# Antibody Fv design against small nuclear ribonucleoprotein Sm D2

Target, Sm D2 from Taphrinomycotina: MADLVNKPKGELTEAELARLEEYEFSSGPLSVLQQAVKNHDQVLINCRNNKKLLARVKAFDRHSNMVLENVKEMWTERRKTSSGKKGKPINRDRFISKMFLRGDGVVLVVRIPS

Starting Fv, numbered sequentially along each chain: VH: EVQLQQSGPELEKPGASVKISCMASGYDFTNYLMNWVKQSNGKSLEWIGNILPDVDLIRYNQKFKDKATLTVDKSSSTAYMQLKSLTSEDSAVYYCARRELERNPISNPEYWGQGTSVTVSS VL: DIVMTQSPATLSVTPGDRVSLSCRASQSIDNNLHWYQQKSHESPRLLIKYTLNSGIPSRFSGSGSGSDFTLSINSVEPEDVGVYYCQNPKVLPTTFGSGTKLEIK

Structure prediction before any mutation:
């Protein structure tokens, strides 16, 4: 497997490309998502819009696009005071039964183990 | 250096309640899963539940759902477990344990408190 | 709940022996198994997380998958005395085996 990872993809056979893809999903950066789906674990996702998602991953692809279920979306708002200073942060959340998340909006995914 | 310091031994009567503390230091308390484990007779280990303070996630073993209540105080980096309606079956050593969230499959270690002995007289 | 069955309950050995501790899950947990060591008057210590060996003496190794798992110690040392627990970390509620006590003759 190590020799396939180091070869240019243009030099790989069809069978070698399939093996490399399987390796990337089982051992590479996407293994967190694969284990979460396999084990039915919740994940915590930090998004580029400064929101966090606590969810179960129904499906995902190599670009981290995800179909999520039972999503708790969380964020923090600051109210403006009458003096124009930022007030205390206020934690907000909402429930989303199912959603699609584009991979380009993902900063970090961590699996919450059972 | 990561440390989990639990409160001292408890001796209680049947029907009472007890609240065990687990004070965390040396890491960002809110970003890690805090587990609670019961050890009876110095052998049997049972998972009670866990709490992730960052997102208010609390999960219970169904066996302990009506016995234990897990809370945290983020400002003091302290986790609590309250046991109610104590019986002799609740006499055990109780541990808190920090478990890592899986961002790195190789990541280790796991840290445990020293344990809190609860004895229920009958 | 997934029941974790460990055998033997007690294992008496001589330093230098090669030993194997068995753990069986009542359903497949794939390769999702943790092993813990608990020495007298101490908290449990994680030895093996999943099938990976990290931060432990090289004489310890874990093997198996599905429902049958083994912890091997290729040369037992006196400091290895204690109780060893396997854990299903995959399916809630996470469950532990009843333990194997390792002792020196």

All structures and binding effects are computed predictions, untested by experiment.

## 1. Light P89R

Light P89R, in CDR-L3, greatly improves predicted binding. Proline only grazes target S114, the last residue of the sequence, whereas arginine hydrogen-bonds to its backbone. A long, positive donor plausibly suits this chain end. Heavy E102 also gains packing against target P113, while light K90 loses it against target N39. The mutant becomes the current lead.

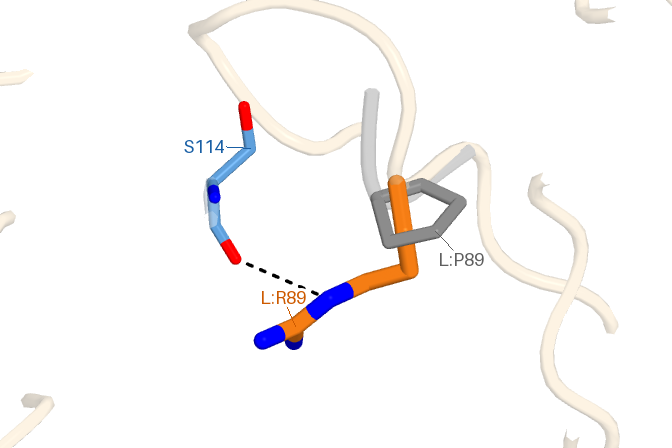
Light P89R beside target S114, with the old side chain gray, the new one orange and the target blue. Only one of the repeated predictions is pictured each time, with dashes for its possible hydrogen bonds; the text follows the consensus of the predictions, so the two can differ.

## 2. Heavy L57F

Predicted binding is reduced by heavy L57F in CDR-H2. The ring keeps leucine's contact with target I112 and reaches target Q42 and L54. However, heavy L52 loses target I112, heavy V55 loses target L44, and light D30 loses its salt bridge to target K38. The added bulk may displace its neighbors.

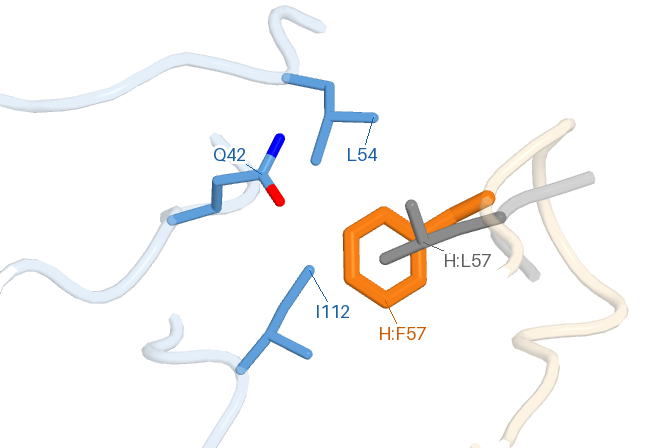
Heavy L57F with target Q42, L54 and I112.

## 3. Heavy L52F

Heavy L52F, also in CDR-H2, reduces predicted binding. Phenylalanine retains leucine's packing on target I112 and adds target L44, while heavy L57 gains target L54. These gains do not explain the decline, though a flat ring may fit this aliphatic surface less well than leucine.

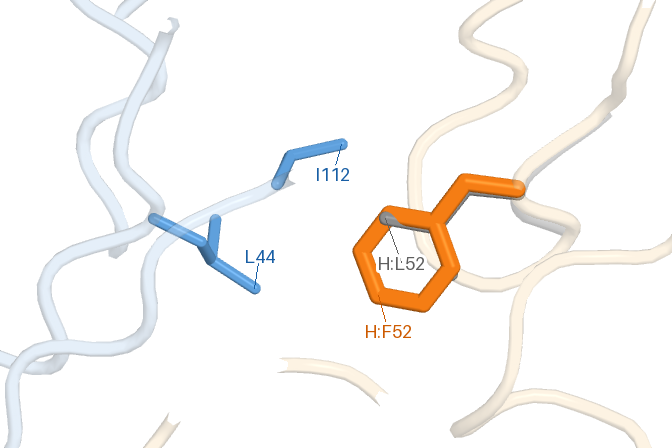
Heavy L52F with target L44 and I112.

## 4. Light K90D

With light K90D in CDR-L3, predicted binding is reduced. Both residues hydrogen-bond to target S114 through their own backbone, and heavy L57 gains packing on target L54, so the contacts offer no clear cause. A negative charge may be unfavorable near the target's C-terminus.

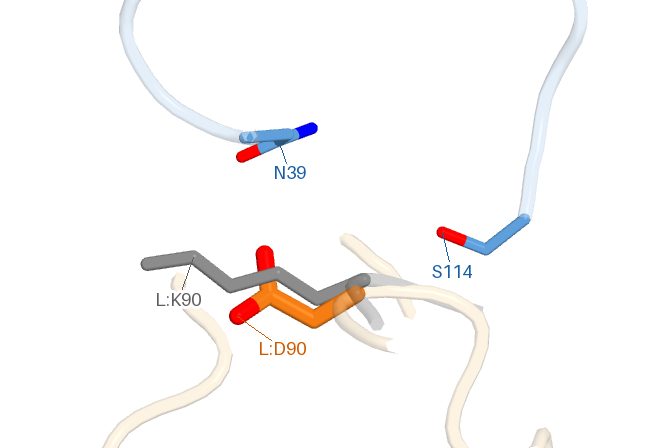
Light K90D with target N39 and S114, the old binder laid onto the new pose.

## 5. Heavy L101F

Heavy L101F, in CDR-H3, sharply reduces predicted binding. Leucine packs against V110 and I112 on a target strand, but the mutant cannot be placed reliably on the target. Phenylalanine is also hydrophobic, so size or shape is the likelier problem.

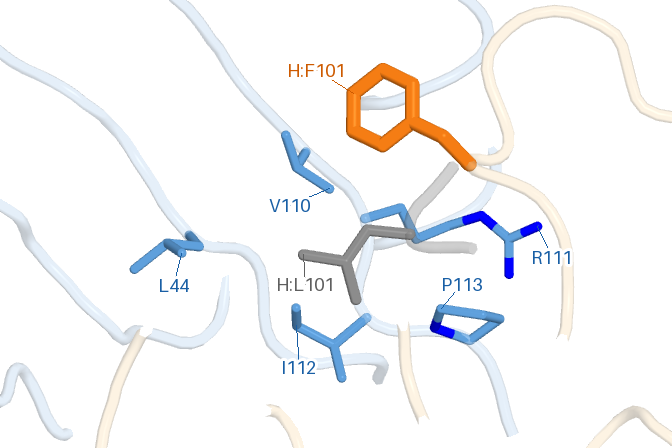
Heavy L101F with target L44 and V110 to P113.

## 6. Heavy L101W

Predicted binding is greatly reduced by heavy L101W. Again, no dependable binding mode replaces leucine's fit against target V110 and I112. Large rings here may disturb the adjacent backbone hydrogen bonding between heavy E102 and target R111.

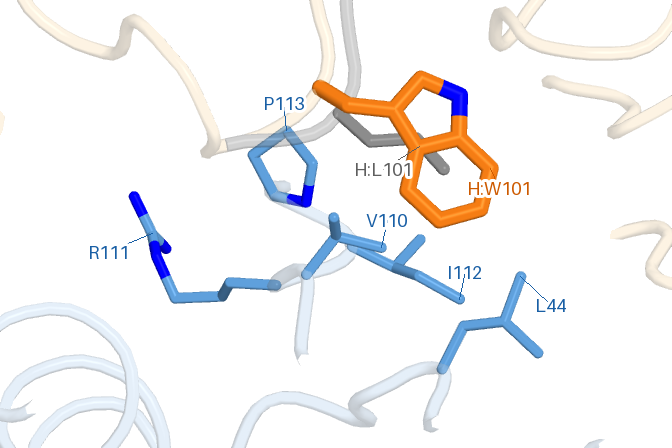
Heavy L101W laid onto the earlier design's pose, with target L44 and V110 to P113.

## 7. Heavy V55S, light D30G and light N32A

Combining heavy V55S in CDR-H2 with light D30G and N32A in CDR-L1 greatly reduces predicted binding. In the current lead, heavy V55 packs on target L44 and M74, light D30 packs and forms a salt bridge with target K38, and light N32 hydrogen-bonds to target N39. The mutations remove the groups behind these contacts and leave the complex uncertain, but their separate effects are unknown.

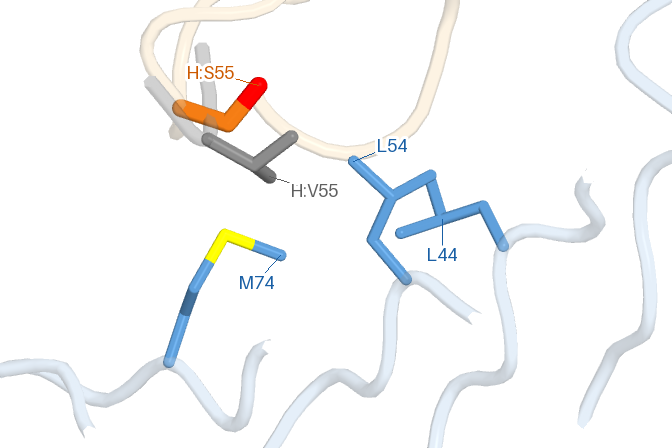
Heavy V55S with target L44, L54 and M74.

## 8. Heavy V55Y

Heavy V55Y reduces predicted binding. Tyrosine preserves valine's packing on target L44 and M74, hydrogen-bonds to target K52, and bonds to target K72 through its own backbone. Heavy D56 gains a salt bridge to target K72, but heavy D54 loses its bridge to target K52. The rearrangement may cost more than the new bonds provide.

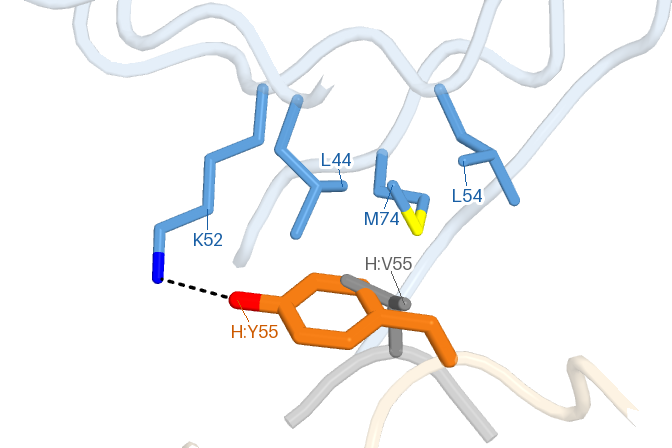
Heavy V55Y with target L44, K52, L54 and M74.

## 9. Heavy N104Y, heavy P109S and light V91T

Predicted binding is improved by heavy N104Y and P109S in CDR-H3 together with light V91T in CDR-L3. Heavy N104 only brushes target V32, whereas tyrosine packs against target G28 and P29, residues that can offer a good surface for a ring. Heavy position 109 has no persistent target contact before or after, and light position 91 stays marginal at target S114. Heavy E102 loses its salt bridge to target R111.

The tyrosine packing is a plausible contributor, but no mutant isolates it. All three mutations pass into the current lead.

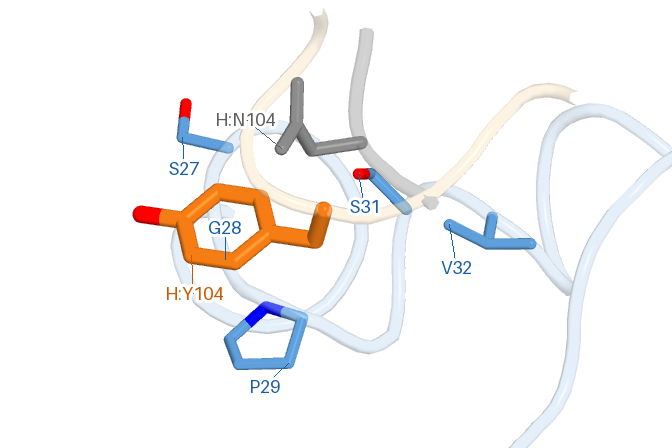
Heavy N104Y with target S27, G28, P29, S31 and V32.

## 10. Heavy L101W, light D30T and light N32T

Heavy L101W combined with light D30T and N32T greatly reduces predicted binding and gives no reliable complex. In the current lead, heavy L101 packs on target V110 and I112, light D30 only skims target N39, and light N32 hydrogen-bonds to target Q35 and N39. Given its effect alone in mutant 6, the tryptophan could be sufficient, leaving the threonines' role unresolved.

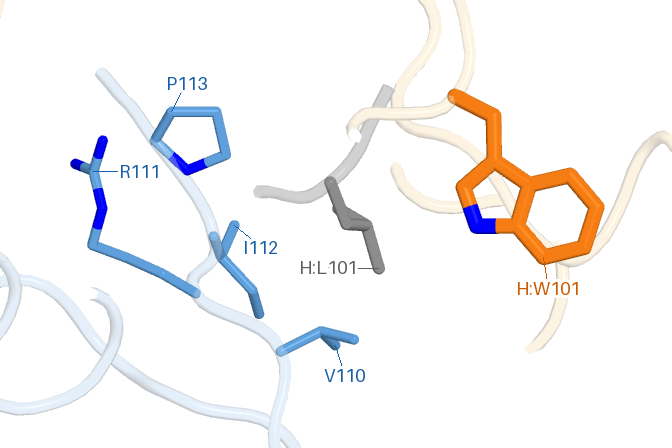
Heavy L101W laid onto the earlier design's pose, with target V110 to P113.

## 11. Heavy R103D

The CDR-H3 charge reversal heavy R103D reduces predicted binding. Arginine lightly touches target V32, L108 and V110, while aspartate makes no lasting contact. Heavy L57 gains target L54, but heavy Y104 loses target G28 and P29, and light N32 loses its bond to target N39. Arginine may therefore help position its loop.

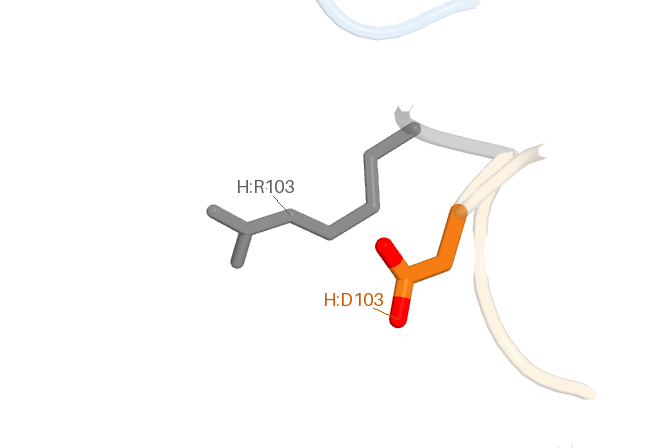
Heavy R103D, the old binder laid onto the new pose, with no target residue near enough to draw.

## 12. Heavy L101F

Introduced into the current lead, heavy L101F again leaves predicted binding greatly reduced. Leucine's packing on target V110 and I112 gives way to an uncertain placement, suggesting that the mutations from mutant 9 make no room for a ring.

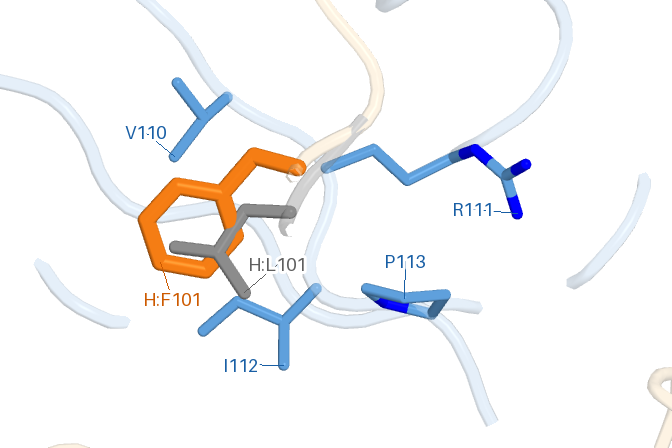
Heavy L101F with target V110 to P113.

## 13. Heavy L52M

Predicted binding is reduced with heavy L52M. Methionine gives up leucine's packing on target I112 and only grazes target L44, although heavy R103 gains packing on target V110. With both a ring and a flexible chain disfavored, leucine's compact, branched shape appears to matter.

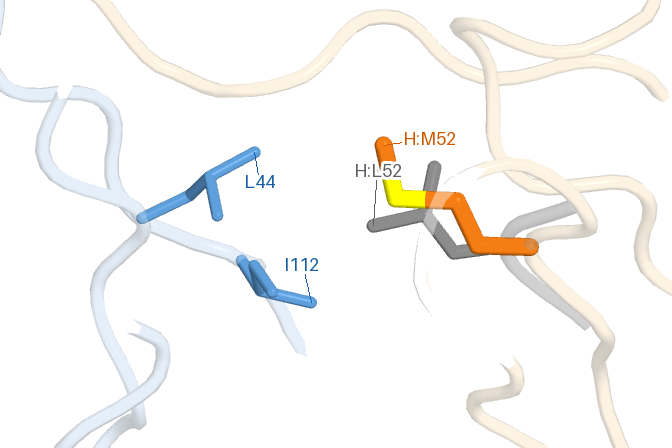
Heavy L52M with target L44 and I112.

## 14. Heavy R99Q

Heavy R99Q, in CDR-H3, improves predicted binding. The arginine contacts target P113 and S114 in the starting design but has no stable target contact in the current lead. Glutamine hydrogen-bonds to the target S114 backbone. A shorter, neutral donor may fit better now that light R89 engages the same residue. This mutant becomes the current lead.

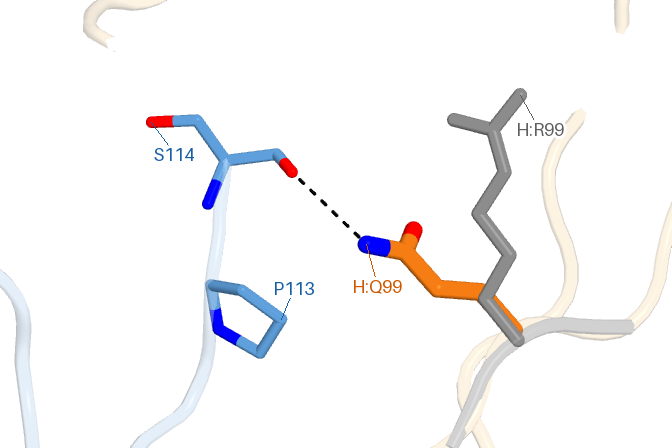
Heavy R99Q with target P113 and S114.

## 15. Heavy R59Q

For heavy R59Q in CDR-H2, predicted binding is sharply reduced. Arginine hydrogen-bonds to the backbone of target P113, and the mutant has no well-defined binding mode. Glutamine may lack the reach or charge needed here.

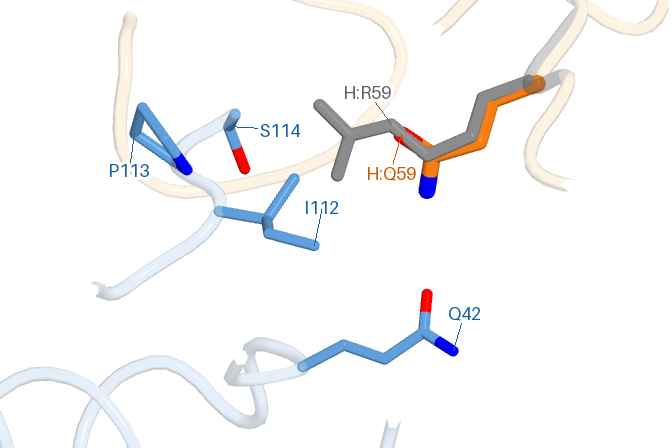
Heavy R59Q laid onto the earlier design's pose, with target Q42, I112, P113 and S114.

## 16. Light T91R

Light T91R leaves predicted binding essentially unchanged. Threonine grazes target S114, and arginine makes only glancing contact with target H40 and S114, consistent with a peripheral position. Light K90 gains a hydrogen bond to target N39 without evident benefit. The current lead keeps threonine.

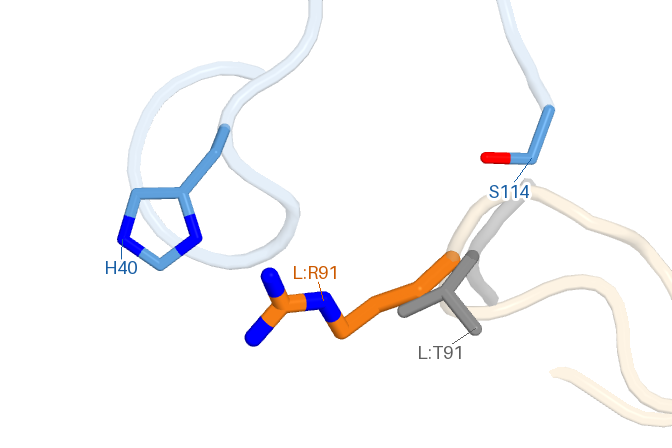
Light T91R with target H40 and S114.

## Final design and target preferences

Mutant 14 is the best design overall, carrying heavy R99Q, N104Y and P109S and light P89R and V91T. Its predicted binding is greatly improved over the start, and its interface is modeled with confidence.

Final sequence: VH: EVQLQQSGPELEKPGASVKISCMASGYDFTNYLMNWVKQSNGKSLEWIGNILPDVDLIRYNQKFKDKATLTVDKSSSTAYMQLKSLTSEDSAVYYCARQELERYPISNSEYWGQGTSVTVSS VL: DIVMTQSPATLSVTPGDRVSLSCRASQSIDNNLHWYQQKSHESPRLLIKYTLNSGIPSRFSGSGSGSDFTLSINSVEPEDVGVYYCQNRKTLPTTFGSGTKLEIK

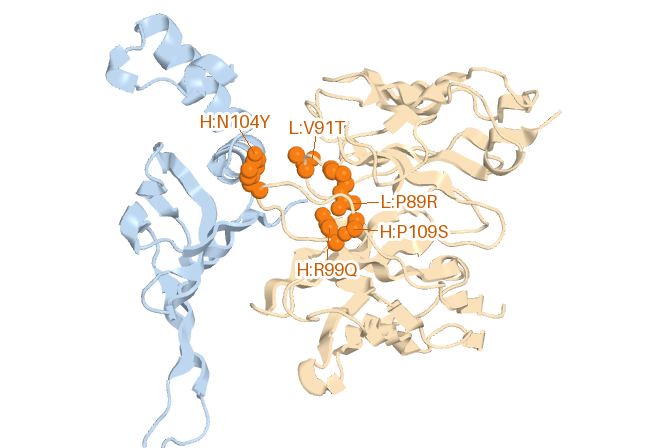
The final complex, with the target pale blue, the binder pale orange and side chains that differ from the start as orange spheres.

The predictions favor a binder centered on target V110 to S114. The hydrophobic part calls for aliphatic side chains: leucine at heavy 101 against target V110 and I112, leucines at heavy 52 and 57 against target I112, and valine at heavy 55 against target L44 and M74. Heavy L33 and E102 and light Y50 complete the contacts with target R111 to P113.

The target's terminal backbone favors well-placed hydrogen-bond donors: heavy R59 for target P113, and light R89 and heavy Q99 for target S114. Farther out, the preferred design keeps heavy D54 paired with target K52 and light N32 with target N39. It also sets heavy Y104 against target G28 and P29, though that benefit is seen only in combination.

The predictions argue against aromatics at heavy 52, 55, 57 and especially 101, methionine at heavy 52, glutamine at heavy 59, and aspartate at light 90 or heavy 103. Added contacts alone do not ensure better predicted binding, particularly when they come at the expense of existing ones.